# Editing a helical minibinder against the protein component of ribonuclease P

The target is the ribonuclease P protein component from Pseudomonadota: MTADSSVESHASAKLSLERLKSRADFLRAQKGRRQSMPGLTLETCPSPEHIAGRPLLRVGFTASRKVGNAVKRNRAKRRLRAAAAAILPLSGRAAHDYVLVARTATLSRPFADLSLDLRTALAAAHAALDRGVVAKHPGPKHAGPKQEGGTT

The starting binder has 92 residues: MTQEELFPIEEKVEKKAMERVKKEFKGMNLEEIKKRAKKYLREVKKQAEEVVEEFGDKLSEKQKRYLMGVYAETVSNVIKELIKKEKKKEKQ

Here is the predicted structure of the unmutated complex.
């Protein structure tokens, strides 16, 4: 076993989460895989090489002005951060970047449903990656966070 | 207390922060807001402690620190919106 070098990694191992910081990172994820759910949209891409060798994943959060004012956007991001903290350490993959994009419904959707949205989106993203369709999709045009200049 | 149960308390903390900031900066122009904000933000931790203690008998220390962060983030965001609003007025 590879090593089970990672003692029972599937059963108990948690990955470290780091935050995406740069606009380039967010733009790269926008051009990767995208899964839209009622309470969020998930964007996924492989991490850059300088990250890929480490046992971590990176996560970012965005909320456009359609979600509301700064207070509402921050609230939406807090709710997404809570879902990500609960789910990504066990269900995410090392060497991958994930961006959770808020929607208006993120503000009020029951947290259990928001959490299910994330789990569902992750499963779909990972299934697509396992089939080798990474980067075959053009970047999404729906999310429109300002960082992308992506308006559509 | 679960994260889901904490969200309604977060909203109350947000509302308190918004009301306090709006009252503090009422009627100020851009220059006044910028000057007051620097000093106001230095004291935000104490204000956050006061507000969060109103909910304190059912919160763990970790949950209190989390809610103090919510308060501080809200204060910062409201001040930023006020500055943005006043900048638009001065350009018109």
């Amino acid at each position: 076993m590879t090593a089970d070098s990672s003692v029972e990694s599937h059963a108990s191992a948690k990955l470290s989460l780091e935050r995406l910081k740069s606009r380039a990172d967010f733009l790269r994820a926008q051009k990767g895989r995208r899964q839209s759910m009622p309470g969020l949209t998930l964007e996924t891409c492989p991490s850059p090489e300088h990250i890929a060798g480490r046992p971590l994943l990176r996560v970012g959060f965005t909320a456009s002005r359609k979600v509301g004012n700064a207070v509402k956007r921050n609230r939406a991001k807090r709710r997404l951060r809570a879902a990500a903290a609960a789910i990504l350490p066990l269900s995410g993959r090392a060497a991958h970047d994930y961006v959770l994009v808020a929607r208006t419904a993120t503000l009020s959707r029951p947290f259990a449903d928001l959490s299910l949205d994330l789990r569902t989106a992750l499963a779909a993203a990972h299934a697509a990656l396992d089939r080798g369709v990474v980067a075959k999709h053009p970047g999404p045009k729906h999310a429109g966070p300002k960082q992308e200049g992506g308006t559509t | 207390m679960t994260q889901e149960e904490l969200f309604p308390i977060e909203e109350k903390v947000e509302k308190k922060a918004m009301e306090r900031v709006k009252k503090e900066f009422k009627g100020m122009n851009l220059e006044e807001i910028k000057k007051r904000a620097k000093k106001y933000l230095r004291e935000v931790k104490k204000q956050a402690e006061e507000v969060v203690e109103e909910f304190g008998d059912k919160l763990s220390e970790k949950q209190k620190r989390y809610l103090m962060g919510v308060y501080a983030e809200t204060v910062s965001n409201v001040i930023k919106e006020l500055i943005k609003k006043e900048k638009k007025k001065e350009k018109q």

The site is mostly helical and rich in arginine. Target residues A70, V71 and N74 lie toward one end, near R65 and the loop residue N69. R75, R78 and R79 fill the middle, followed by A82 and a patch formed by P110, F111 and A112. The binder lays helices 1 and 3 against this surface.

Every structure here is predicted, and the binding outcomes are computed from those models rather than measured. Each step edits the best design so far, called the reference.

## Step 1: N77Y

Binder N77, in helix 3, rests against target A70. The tyrosine variant roughly matches the reference in predicted binding and is not kept. The ring reaches target N74 as well as A70, but binder E73 loses its packing on N74, so gain and loss may cancel.

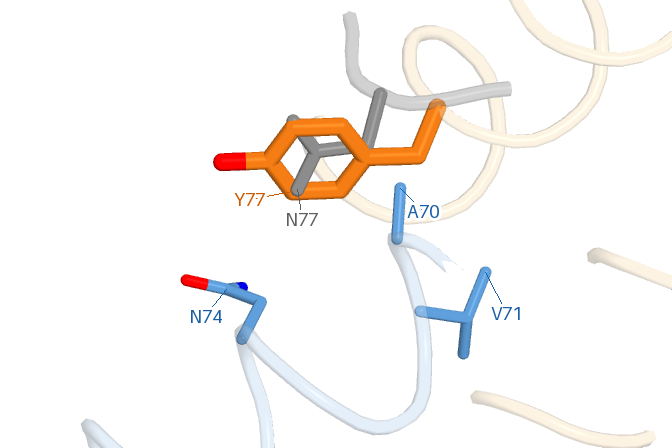
N77Y beside target A70, V71 and N74, with the old side chain gray, the new one orange and target residues blue. Only one of the repeated predictions is pictured each time, with dashes for its possible hydrogen bonds; the discussion ignores those that don't recur across predictions.

## Step 2: E4R

Binder E4, early in helix 1, lies against target F111. With arginine here, the predicted interaction is far weaker than that of the reference. No reliable pose emerges, so there are no contacts to explain the loss.

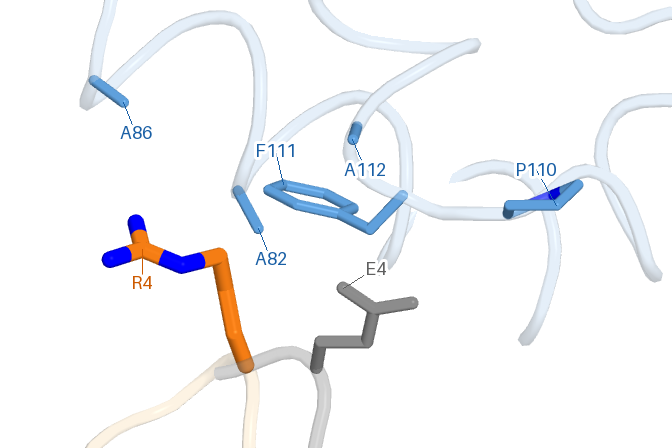
E4R near target A82, A86, P110, F111 and A112.

## Step 3: E4K and Y66H

Binder E4 touches target F111, while Y66 in helix 3 only grazes target R78. Next to the reference, this variant is predicted to bind about equally well, and it is set aside. K4 has no lasting contact, H66 still grazes R78, and binder E73 stops packing on target N74. Since lysine is tolerated in this pair, positive charge alone seems a poor explanation for step 2.

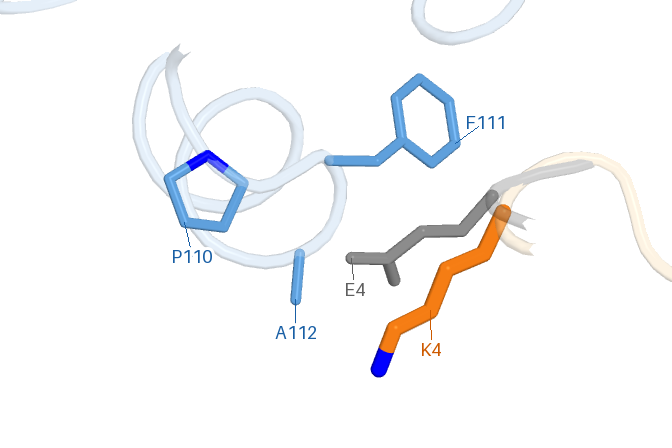
E4K near target P110, F111 and A112.

## Step 4: E10N and E73D

Binder E10 forms a salt bridge with target R78, and E73 pairs with target R81 while hydrogen bonding to N74. Per the model, these edits severely impair recognition. The binder cannot be placed with confidence. Neutralizing one acid and shortening another could loosen both helices, though their separate effects are unknown.

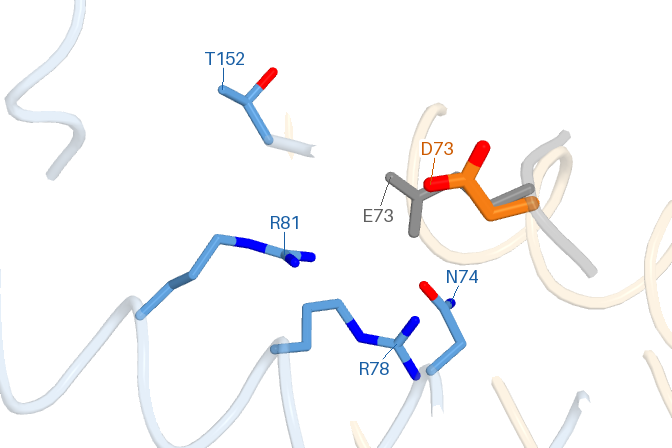
E73D with target N74, R78, R81 and T152.

## Step 5: E4D and E14K

Binder E4 sits on target F111, and E14, farther along helix 1, forms salt bridges with target R75 and R78. With both edits, binding is expected to be far poorer. The model finds no convincing arrangement. A lysine facing two arginines is the likely trouble, although D4 may contribute.

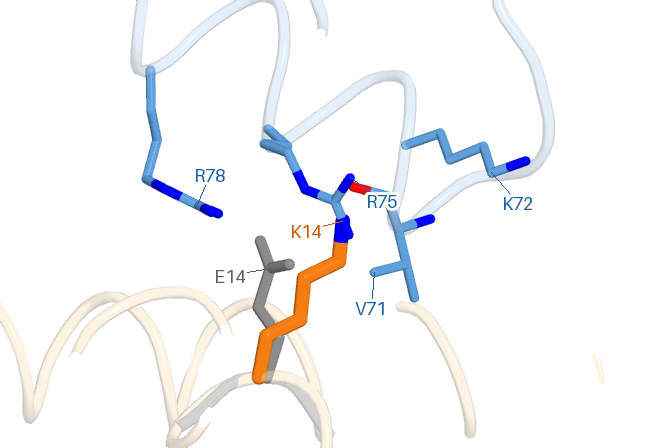
E14K laid onto the earlier design's pose, with target V71, K72, R75 and R78.

## Step 6: E14K and E73P

Binder E14 engages target R75 and R78, while E73 engages target N74 and R81. The computed verdict is greatly reduced binding. Again the pose is uncertain. The charge reversal remains suspect, but proline also removes an acid and may distort helix 3.

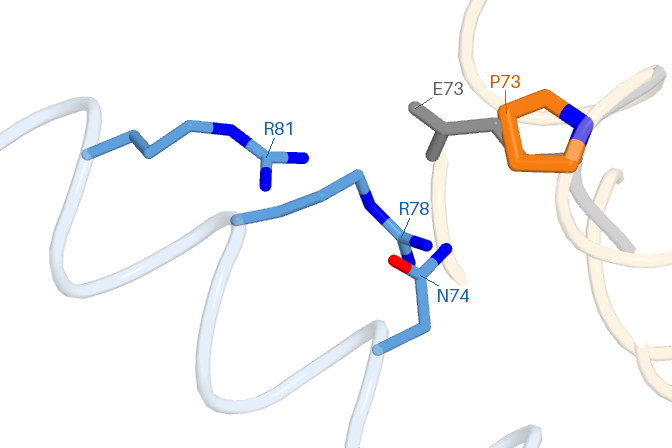
E73P laid onto the earlier design's pose, with target N74, R78 and R81.

## Step 7: N77T

Binder N77 has target A70 as its packing partner. The threonine variant outperforms the reference in the prediction and takes its place. T77 keeps the A70 contact and hydrogen bonds to target N74, as binder E73 gives up that bond. Salt bridges appear from binder E73 to target R78 and from binder E11 to target R75. The compact, hydroxyl-bearing side chain may seat the helices better than asparagine or tyrosine does.

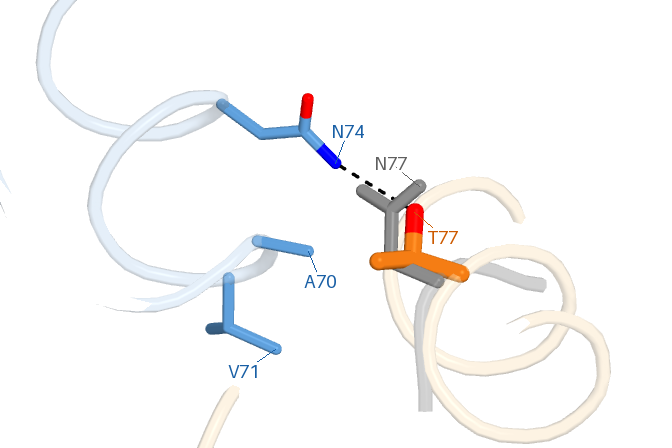
N77T beside target A70, V71 and N74.

## Step 8: E11G

Binder E11, in helix 1, now lies along target R75 and pairs with its charge. Carrying glycine, the binder makes a weaker predicted interaction. G11 scarcely reaches R75, and a new hydrogen bond from binder E4 to the target F111 backbone does not compensate. Lost contact and a more flexible helix are both plausible causes.

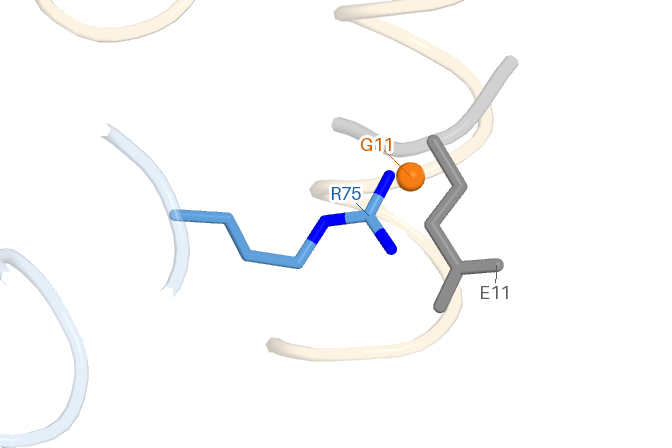
E11G beside target R75.

## Step 9: E10D

Binder E10 meets target R78 through both packing and a salt bridge. The aspartate variant is modelled to bind about as well as the reference, which stays. D10 keeps the bridge but loses the packing. Binder Y66 now leans on R78, and binder E4 hydrogen bonds to the target A112 backbone. Charge seems to matter more than length at position 10.

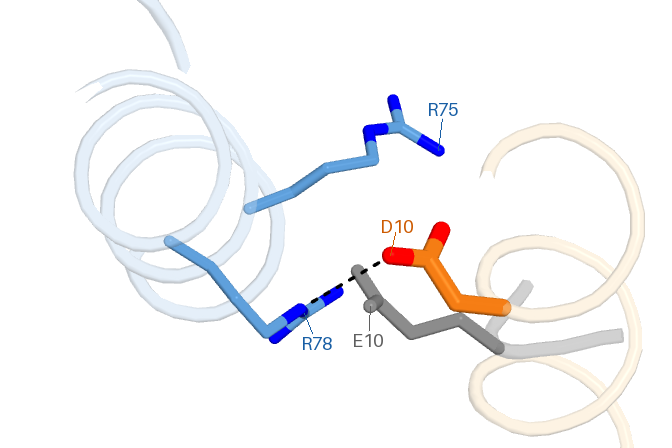
E10D with target R75 and R78.

## Step 10: Q3M and E81M

At opposite ends of the interface, binder Q3 touches target A82 and binder E81 touches target A70. Per the model, the pair enhances recognition, and it joins T77 in the new reference. M3 settles on target F111, and M81 covers target N69 and A70. Binder E4 gains a hydrogen bond to the F111 backbone, while E11 loses its salt bridge to target R75. Flexible, nonpolar methionines plausibly suit these patches, but neither can be credited alone.

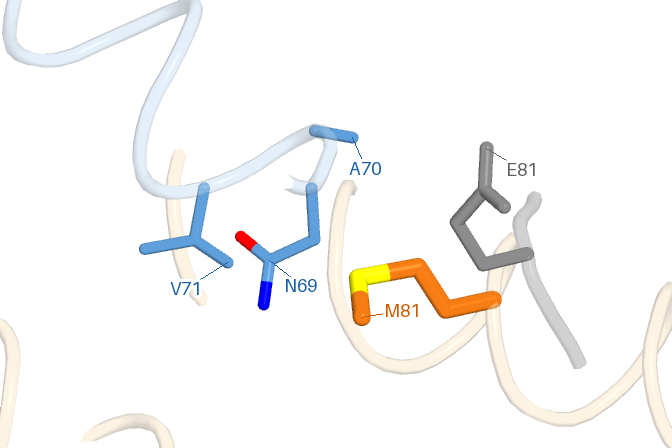
E81M beside target N69, A70 and V71.

## Step 11: E10Y

Binder E10 still packs against target R78 and pairs with its charge. If tyrosine replaces it, binding is expected to be much poorer. The ring contacts target R75 and R78, but the salt bridges to R78 from binder positions 10 and 14 both vanish. That loss probably outweighs binder E11's restored bridge to R75 and a new hydrogen bond from the binder G69 backbone to R78.

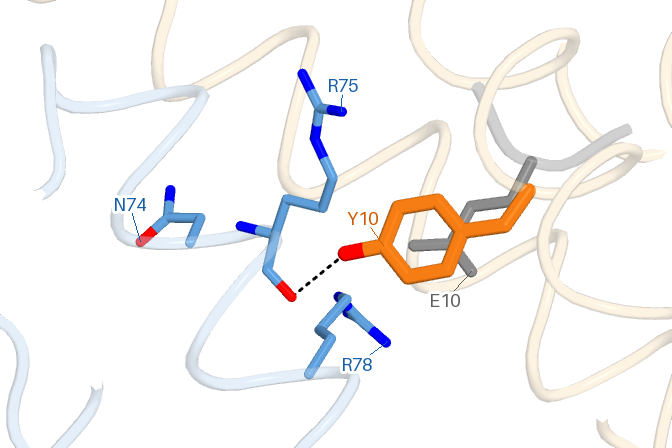
E10Y with target N74, R75 and R78.

## Step 12: E31K

Binder E31, in helix 2, has no persistent target contact. The computed verdict is essentially unchanged binding, and the reference stands. K31 is similarly unengaged, though binder E11 regains its bridge to target R75. The charge reversal is presumably tolerated because it lies outside the interface.

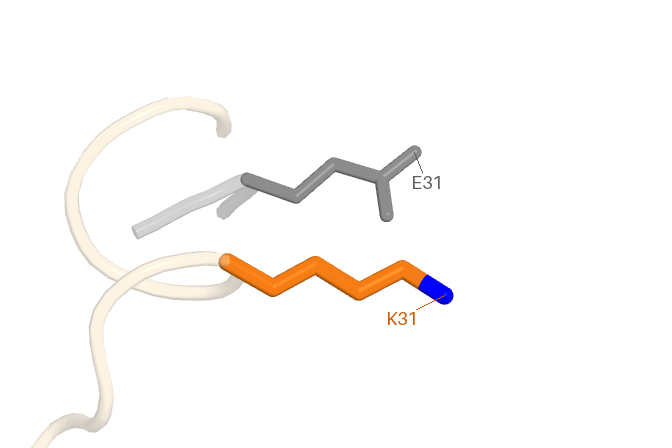
E31K, with no target residue near enough to draw.

## Step 13: E4I and K84M

Binder E4 packs against target F111 and hydrogen bonds to its backbone, while binder K84 sits near the like charge of target R65. This pair falls far below the reference in predicted binding. I4 keeps the packing without the hydrogen bond, M84 finds no stable partner, and binder E11 again bridges to target R75. The lost bond may matter, but K4 was tolerated without it in an earlier background, so the contacts explain this only partly.

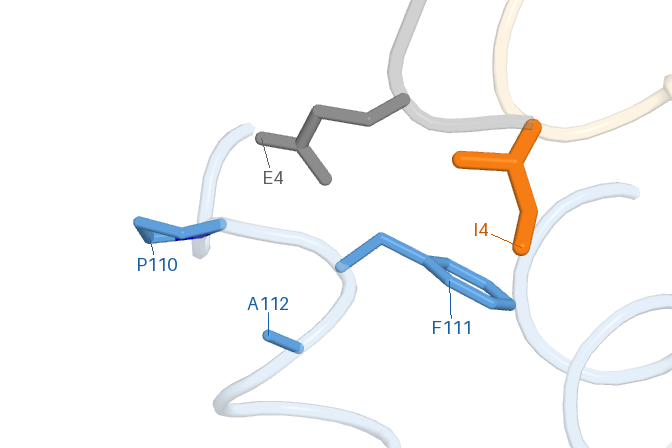
E4I near target P110, F111 and A112.

## Step 14: E11D and T77Y

Binder E11 rests on target R75, and T77 fits against target A70 and V71 while bonding to N74. With these edits, the modelled interaction is far weaker. No dependable pose results. Tyrosine, no better than asparagine in step 1, probably forfeits threonine's advantage, and the shorter D11 may add to the cost.

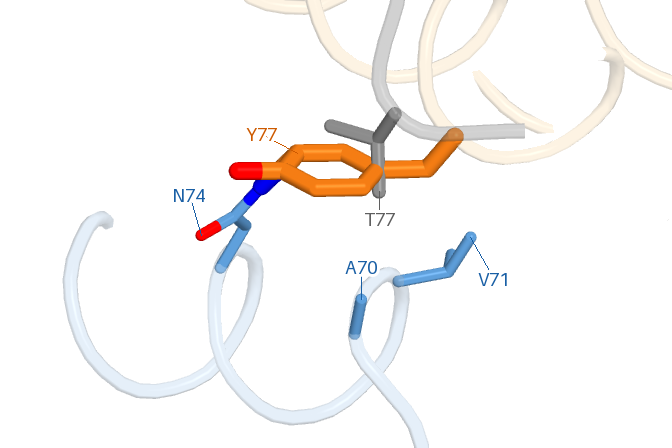
T77Y beside target A70, V71 and N74.

## Step 15: T74L and M81Y

In binder helix 3, T74 touches target V71 and M81 covers target N69 and A70. Next to the reference, the variant is predicted to bind far worse. L74 only brushes V71, Y81 holds no contact, and binder E14 and M18 both lose V71. The larger side chains may together prevent a close approach at this end.

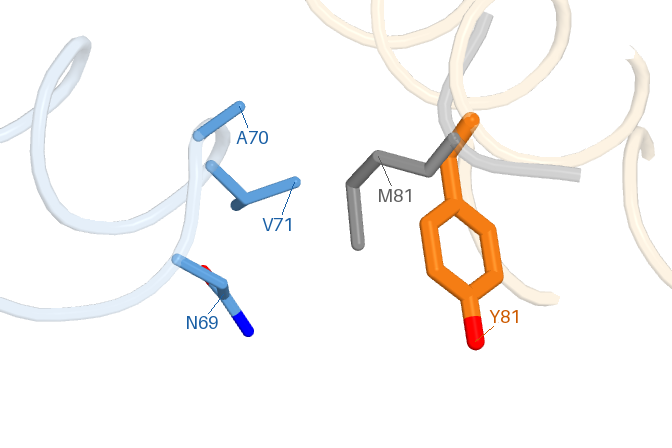
M81Y near target N69, A70 and V71.

## Step 16: F7Y and Y66P

Binder F7, in helix 1, lies against target R79 and F111, while Y66 skims target R78. Per the model, the pair strongly impairs recognition. Y7 retains both partners, P66 makes no regular contact, and binder E4 picks up target P110. The contacts reveal little. Proline disturbing helix 3 is a reasonable guess, but the added hydroxyl could also be costly.

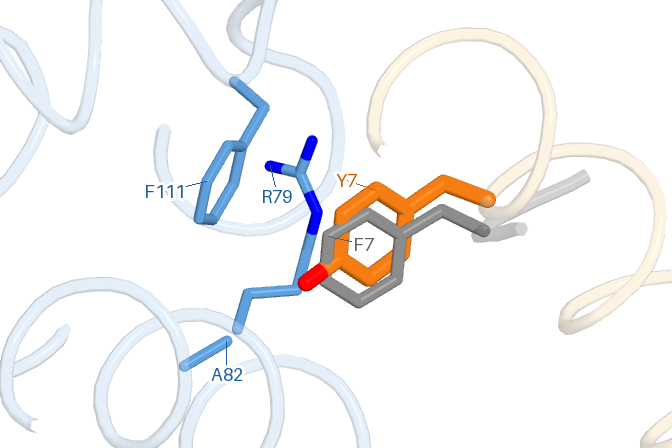
F7Y with target R79, A82 and F111.

## Step 17: E11D and Y66F

Binder E11 leans on target R75, and Y66 lies at the fringe of target R78. With both changed, binding is expected to be far poorer. D11 hardly reaches R75, and F66 remains marginal. Binder E10 gains a bridge to R75, while E14 loses target V71. Position 11 may need glutamate's reach, consistent with steps 8 and 14, although E11D is never tested alone.

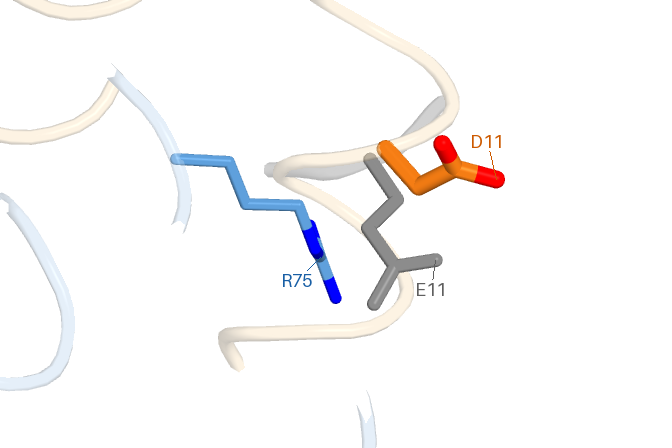
E11D beside target R75.

## The final design and what the target wants

The best design is the reference from step 10, carrying Q3M, N77T and E81M: MTMEELFPIEEKVEKKAMERVKKEFKGMNLEEIKKRAKKYLREVKKQAEEVVEEFGDKLSEKQKRYLMGVYAETVSTVIKMLIKKEKKKEKQ

Its interface is confidently modelled, and its predicted binding is far better than that of the start.

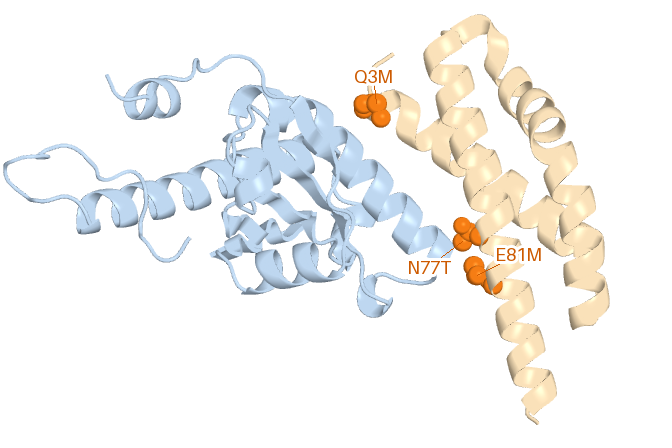
The final complex, with the target pale blue, the binder pale orange and side chains that differ from the start as orange spheres.

The predictions favor an acidic center, with binder E10, E14 and E73 facing target R75 and R78. Aspartate serves at position 10, whereas position 11 appears to prefer the longer glutamate. The clearest single gain is threonine at binder position 77, which fits against target A70 and V71 and hydrogen bonds to N74.

On either side, the favored design relies on packing. Binder M3, F7 and the backbone-bonding E4 gather around target F111, while binder M18, T74 and M81 cover target N69 through V71. The evidence for M3 and M81 applies to them as a pair.

The predictions argue directly against arginine at binder position 4, tyrosine at 10 and glycine at 11. More tentatively, since these edits come in pairs, they discourage lysine at 14, extra bulk at 74 and 81, isoleucine at 4 with methionine at 84, and proline in helix 3.